The target is the bacterial plasmid stabilization system protein: MKIRFLKPAQAEVDDAVLWYDSQSFGLGTQFLDDLDRAVRRIVSYPLSCPAIEPNLRRCLLSRFPYGLIYGVGADTIIVVAVSHLHREPRYWINRILNEGK

The starting nanobody binder, numbered sequentially: QLQLVESGGGLVQAGGSLRLSCTASGRKIFMGWFRQGPGKEREFVASIISMGFRTYYADSVKGRFTISRDNAKNTLYLQMNSLKSEDTAVYYCAKISYLAFPLGGNDEDYVDVWGKGTRVTVSS

Modelled complex:
């Protein structure tokens, strides 16, 4: 399976790494290691994570309070958000409307 | 606003060395170098992520080029050793996205911001 991040999801990765590096040396790298594991899991097993919307699933990171919000297409996984678990629920929902364009 | 300023290009003989610098405004997590040779498309050279713990290289430069960064100076470096005439190109500093790395690919579609470029000419 190929994988793609929406631009807002890419920005959330950048923001998370900057935040964790500002808290402790090397913490942003640990976040990226956790993100890499989650990305590999959804590429290998796209349907293993629970559905949270009709066409969106959430894969939780194991060490950090984040989830990958993603959709599964025919040959491509689209990551809609890299969401901190304490953010407003469904703040990313309108991103899928822009994807249809 | 992210701004990228390259320097350190020039004329160097084959087998020689050159070090390129790129000064960036603000903090940069995912950075890389690309190059465009005469009559060729722009191609990936090297990338660096986070505090410098992850680096990636095009096969054509592995073992000869080293990407590094100095976070105190907000400066990205490309050390180029054992230069060949094939390395003649305009070299561009770039801010890239997370998907530019092994899981998503290293191409121009993942470049958010380009520098203006610095020319490197390798003479025989």
């Amino acid at each position: 399976m190929k994988i793609r991040f929406l631009k807002p999801a890419q920005a959330e990765v950048d923001d998370a790494v900057l935040w964790y590096d500002s808290q402790s040396f090397g913490l942003g790298t640990q976040f990226l290691d956790d993100l890499d594991r989650a990305v590999r899991r959804i590429v290998s097993y796209p349907l293993s994570c629970p559905a949270i919307e009709p066409n969106l699933r959430r894969c939780l990171l194991s060490r950090f309070p984040y989830g990958l919000i993603y959709g599964v297409g025919a040959d491509t996984i689209i990551v809609v958000a890299v969401s901190h678990l304490h953010r407003e629920p469904r703040y990313w929902i309108n991103r899928i409307l822009n994807e249809g364009k | 606003q992210l701004q990228l300023v390259e320097s350190g290009g020039g004329l160097v003989q084959a087998g020689g060395s050159l070090r390129l610098s790129c000064t960036a405004s603000g903090r940069k997590i995912f950075m890389g170098w690309f190059r465009q040779g005469p009559g060729k498309e722009r191609e990936f050279v090297a990338s660096i992520i986070s505090m410098g713990f992850r680096t990636y290289y095009a096969d054509s430069v592995k073992g000869r080029f080293t990407i590094s960064r100095d976070n105190a100076k907000n400066t990205l470096y490309l050390q180029m050793n054992s230069l060949k005439s094939e390395d003649t190109a305009v070299y561009y500093c770039a801010k890239i996205s997370y998907l530019a790395f092994p899981l998503g690919g290293n191409d121009e579609d993942y470049v958010d911001v380009w520098g203006k470029g610095t020319r490197v000419t390798v003479s025989s």

All structures and binding effects described here are computed predictions rather than measurements.

## Mutant 1

Does the binder with S50W/L103T hold onto the target as well as the starting design, the initial reference?

Prediction: No, it holds on less well. In the reference, binder S50 in CDR2 has no steady partner, and L103 in CDR3 only grazes target I3. The mutant cannot be placed reliably. Tryptophan may crowd the interface, but neither substitution is tested alone.

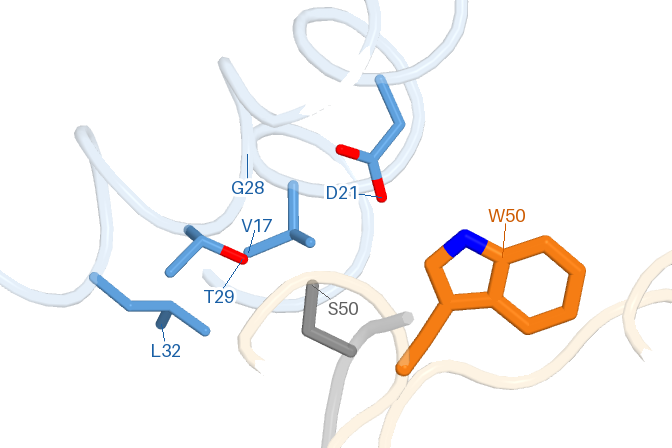
S50W overlaid on the reference pose near target V17, D21 and T29, with the old side chain gray, the new one orange and target residues blue. These views use one predicted model apiece and draw its polar contacts as dashes; some don't hold up in repeat predictions, and the text doesn't count them.

## Mutant 2

Would one expect R54F/L99I to bind less well than the reference?

Prediction: Yes, weaker binding is expected. Binder R54 forms salt bridges with target D33 and D36, while binder L99 rests against the target strand at I3, R4 and F5. The mutant's pose is uncertain. Phenylalanine cannot keep the salt bridges, and isoleucine's different branching may also matter.

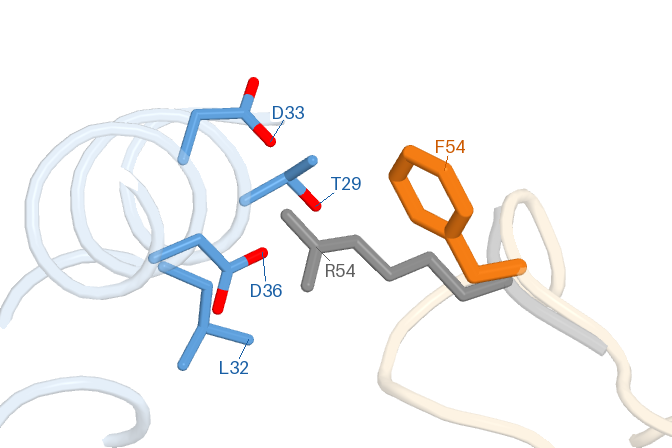
R54F overlaid on the reference pose near target L32, D33 and D36.

## Mutant 3

Relative to the reference, is Y98N a tighter or a looser binder?

Prediction: Much looser. Binder Y98, in CDR3, nestles among target F5, V13, L32, L35 and V39 and hydrogen-bonds to D36. Asparagine yields no dependable pose and is probably too small and polar for this hydrophobic pocket.

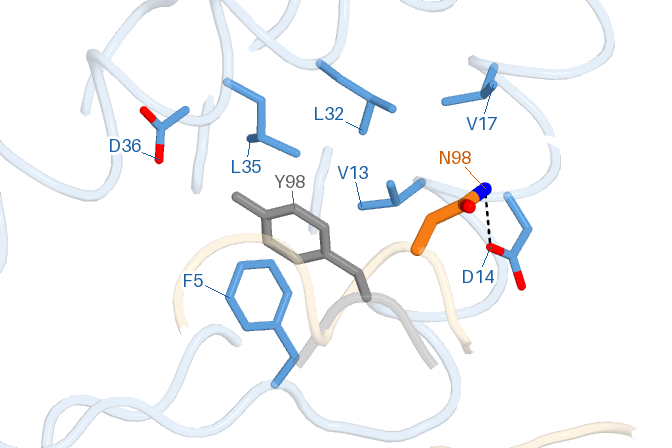
Y98N among target F5, V13, L32, L35 and D36.

## Mutant 4

Does F53Y/R54N hold onto the target as well as the reference?

Prediction: No, its hold is weaker. Binder F53 lies against target F25 and T29, next to the salt bridges of binder R54. The new contacts are unclear. Losing the positive charge is a plausible cost, though the added hydroxyl could contribute.

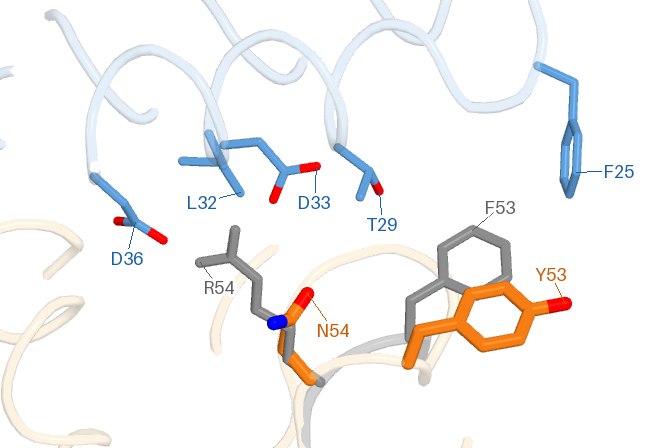
F53Y/R54N overlaid on the reference pose near target F25, T29, D33 and D36.

## Mutant 5

Would one anticipate weaker binding from I29L/F53S?

Prediction: No, comparable binding is anticipated, and the reference stays. Binder L29, in CDR1, keeps target L18 and adds D14. Binder S53 trades packing against target F25 and T29 for a hydrogen bond to T29, while binder S50 gains one to target D21. These gains may offset the missing ring.

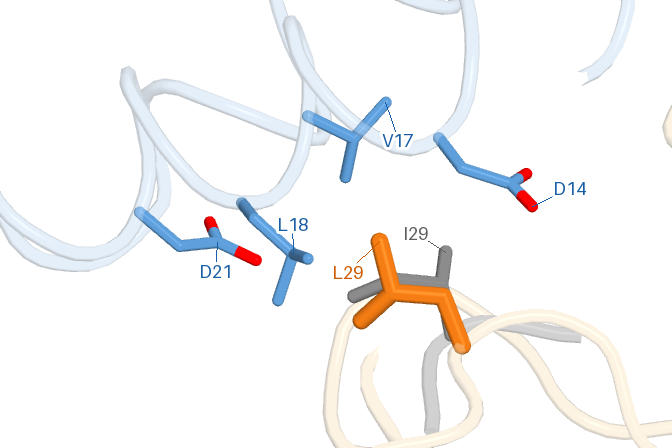
I29L beside target D14, V17, L18 and D21.

## Mutant 6

Is S50Q/R54F a tighter or a looser binder than the reference?

Prediction: Far looser. No reliable pose emerges. The binder again gives up the arginine that pairs with target D33 and D36, and glutamine may fit poorly where the small binder S50 has no consistent contact. The two effects cannot be separated.

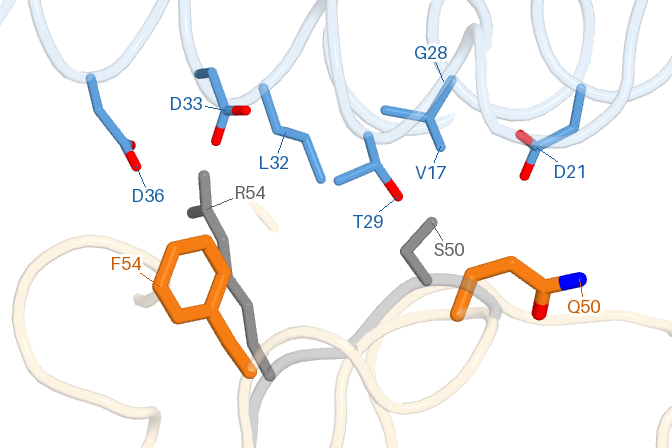
S50Q/R54F overlaid on the reference pose near target D21, T29, D33 and D36.

## Mutant 7

Does M51S still hold onto the target as well as before?

Prediction: Yes, and even better, so it becomes the reference. Binder M51 presses against target D21, whereas serine only brushes D21 and T29. Binder R27 gains contact with target D14 and a salt bridge to D15. A small polar side chain probably suits the acidic neighbor better than methionine does.

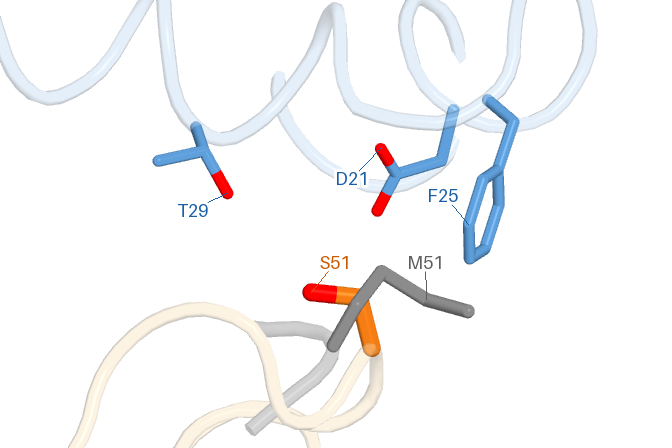
M51S beside target D21, F25 and T29.

## Mutant 8

Would one expect L99F to bind less well than the new reference?

Prediction: Yes, reduced binding is expected. Binder L99 fits along target I3, R4 and F5, but the mutant has no trustworthy placement. Both side chains are hydrophobic, so shape seems to matter against this strand.

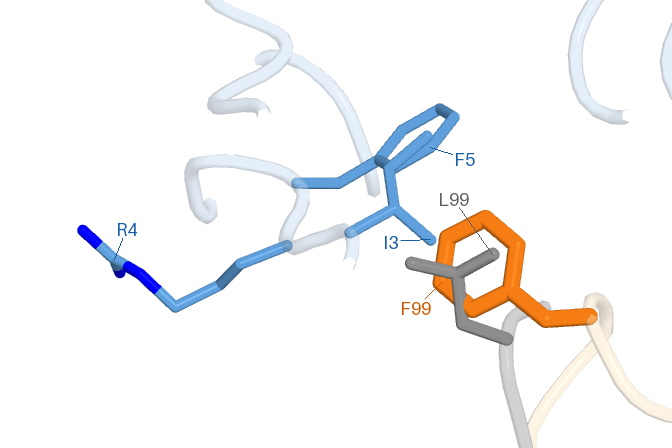
L99F beside target I3, R4 and F5.

## Mutant 9

Does I49D/R54Y bind more tightly or more loosely than the reference?

Prediction: Much more loosely. Binder I49 and R54 both touch target L32, and the mutant's contacts are unresolved. Together, the substitutions add a negative charge and remove a positive one near target D33 and D36, which likely disfavors approach to this acidic helix.

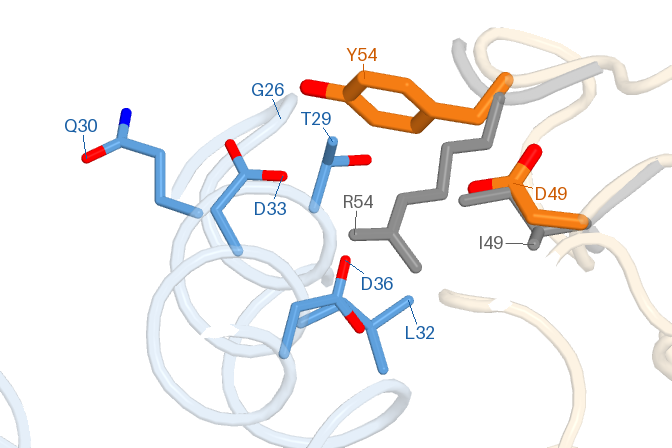
I49D/R54Y overlaid on the reference pose near target T29, L32, D33 and D36.

## Mutant 10

Does Y98R keep the reference's hold on the target?

Prediction: No, it holds on far less well. Binder Y98 sits against target F5, V13, L32 and L35, with hydrogen bonds to Q10 and D36. Arginine gives no convincing pose, presumably because burying a charge among these hydrophobic residues is costly.

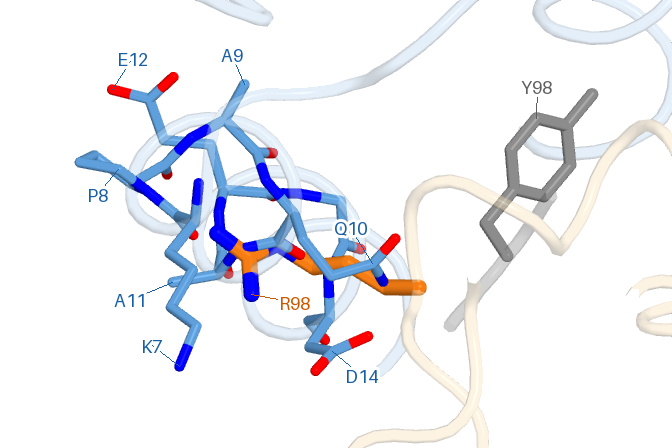
Y98R overlaid on the reference pose near target Q10, V13 and D14.

## Mutant 11

Would one anticipate weaker binding from Y98F?

Prediction: No, similar binding is anticipated, and Y98 is retained. Binder F98 contacts target F5, Q10, V13 and L35 without tyrosine's hydrogen bonds. Among other shifts, binder F30 loses target V13 and L32, while binder S50 gains a hydrogen bond to target D21. The ring appears more important than its hydroxyl.

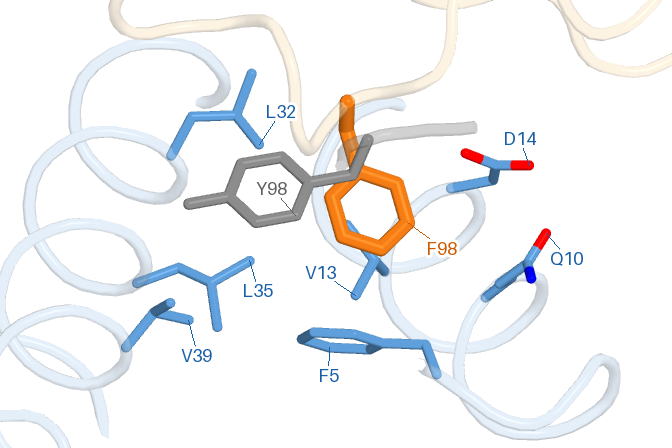
Y98F among target F5, Q10, V13 and L35.

## Mutant 12

Relative to the reference, is G105D a tighter or a looser binder?

Prediction: Much looser. Binder G105 has no lasting target contact and the mutant's pose is uncertain, so contacts do not explain the result. CDR3 may need glycine's backbone flexibility here.

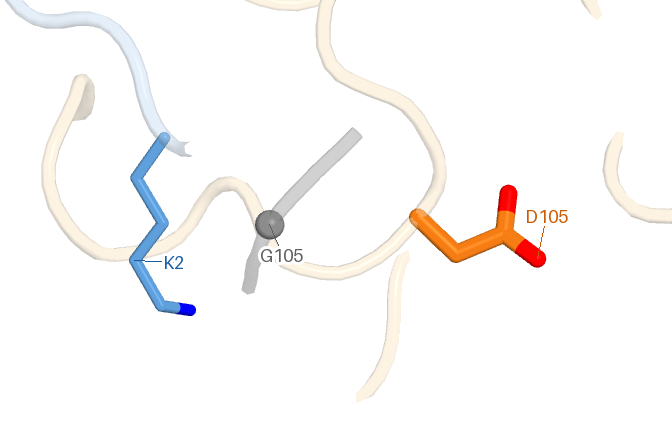
G105D overlaid on the reference pose near target K2.

## Mutant 13

Does I29A/F53L hold onto the target as well as before?

Prediction: Yes, and better still, so both substitutions join M51S in the reference. Binder A29 keeps target D14, V17 and L18, and binder L53 keeps target F25 and T29 but not G26. Binder S50 and S51 gain hydrogen bonds to target D21 and T29, respectively. Binder K95 gains a salt bridge to target D14, while binder R27 loses its bridge to target D15. Smaller side chains may let the loops settle, though neither substitution can be credited alone.

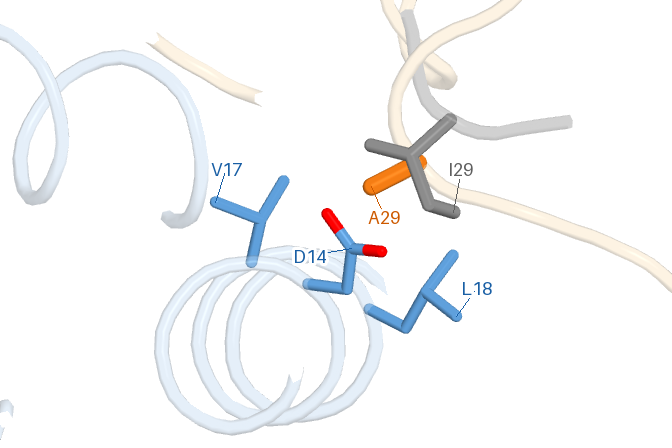
I29A beside target D14, V17 and L18.

## Mutant 14

Would one expect P102W to bind less well than this reference?

Prediction: No, comparable binding is expected, and proline stays. Binder P102, in CDR3, has no steady partner, whereas tryptophan reaches target D36 and R40. Binder F30 loses target D14, possibly cancelling the gain.

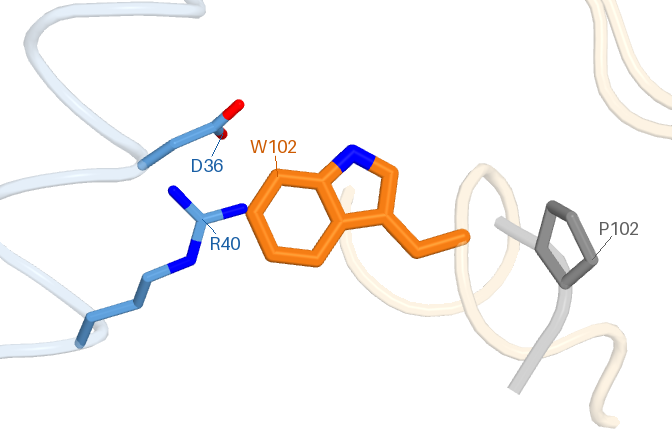
P102W beside target D36 and R40.

## Mutant 15

Is K28I a tighter or a looser binder than the reference?

Prediction: Tighter, and it is carried forward. Either side chain at binder position 28 only skims target L18, but neighboring binder R27 gains a hydrogen bond to that leucine's backbone. The benefit may be indirect, through the shape of CDR1.

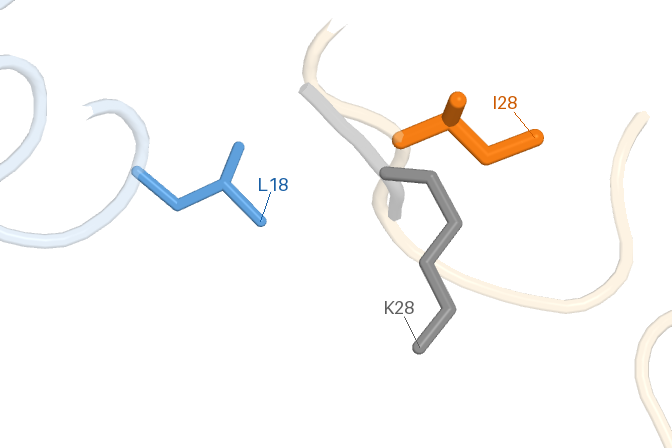
K28I beside target L18.

## Mutant 16

Does I49D alone hold onto the target as well as the updated reference?

Prediction: Yes, about as well, and isoleucine stays. Binder I49 touches target T29 and L32, and aspartate keeps L32 while hydrogen-bonding to T29. This points toward R54Y as the liability in I49D/R54Y, although the background now differs.

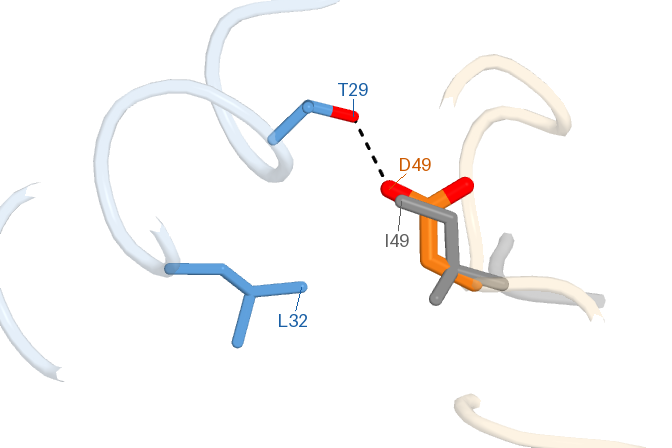
I49D beside target T29 and L32.

## Mutant 17

With K28I in place, would one anticipate weaker binding from P102W?

Prediction: No, similar binding is again anticipated, and the reference stands. Binder P102 grazes target D36, while tryptophan lies against D36 and V39. Binder F30 again loses target D14. Added contact here seems to bring no net benefit.

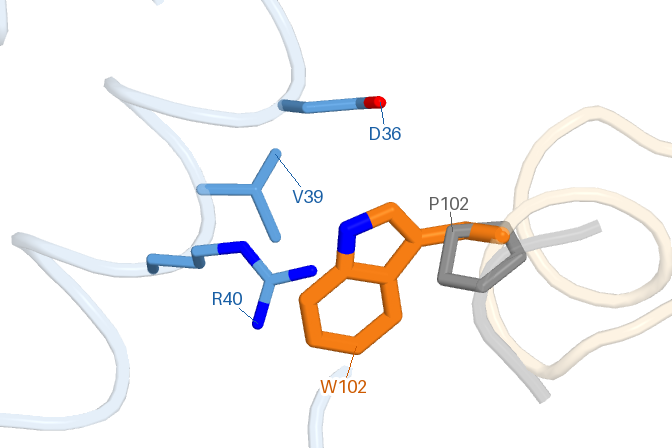
P102W beside target D36, V39 and R40.

## Mutant 18

Does I49W bind more tightly or more loosely than the reference?

Prediction: Far more loosely. Binder W49 keeps target L32 but loses T29, and binder R27 loses its hydrogen bond to target L18. Since isoleucine and aspartate both fit, bulk is the likely problem.

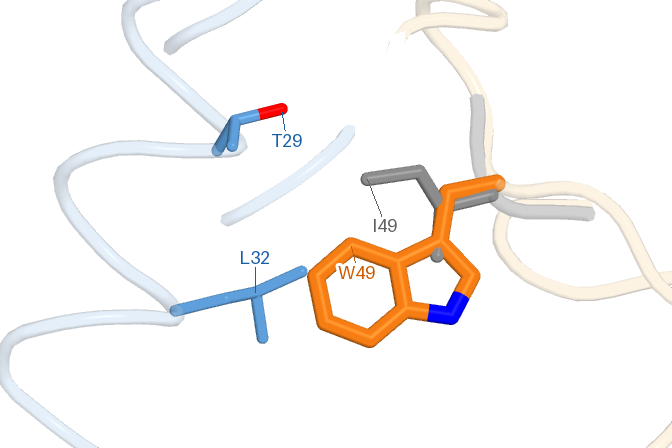
I49W beside target T29 and L32.

## Mutant 19

Does F30Y still hold onto the target as well as before?

Prediction: No, its hold is far weaker. Binder F30 contacts target V13, D14 and L32, spanning two helices, whereas tyrosine keeps no stable contact. Binder R54 also loses its salt bridge to target D36. This largely hydrophobic site probably has no room or partner for a hydroxyl.

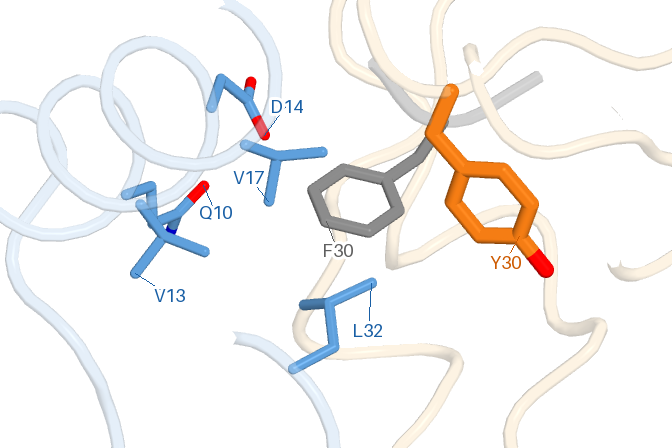
F30Y near target V13, D14, V17 and L32.

## What does this target want from a binder?

The best design carries K28I/I29A/M51S/F53L and is predicted to bind far better than the start: QLQLVESGGGLVQAGGSLRLSCTASGRIAFMGWFRQGPGKEREFVASIISSGLRTYYADSVKGRFTISRDNAKNTLYLQMNSLKSEDTAVYYCAKISYLAFPLGGNDEDYVDVWGKGTRVTVSS

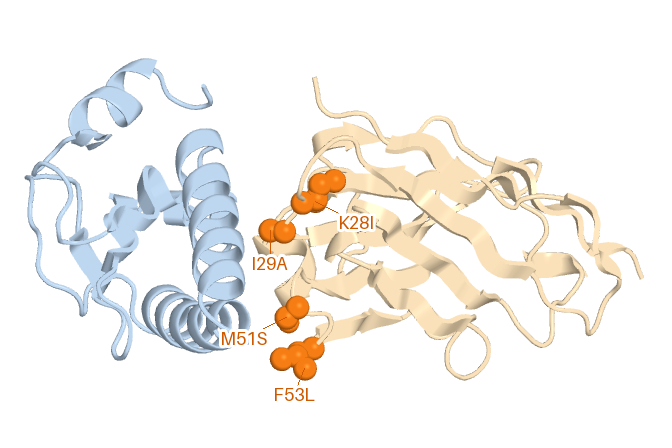
The final complex, with the target pale blue, the binder pale orange and side chains that differ from the start as orange spheres.

The predictions favor a hydrophobic core on the binder: tyrosine or phenylalanine at 98 for the pocket around target F5, V13 and L35, phenylalanine at 30 between the target helices, and leucine at 99 along the target strand. Around this core, they favor positive charges facing acids, with binder R54 meeting target D33 and D36 and binder K95 meeting target D14.

Elsewhere on the binder, they favor isoleucine at 28, the pairing of A29 with L53, and serines at 50 and 51 that hydrogen-bond to target D21 and T29. Binder position 49 accepts isoleucine or aspartate, and 102 tolerates tryptophan without gain.

The predictions argue against asparagine or arginine at binder position 98, a hydroxyl on F30, large rings at 49 or 99, and aspartate at 105. Every mutant that replaces binder R54 or enlarges S50 also fares worse, although those changes appear only alongside other substitutions.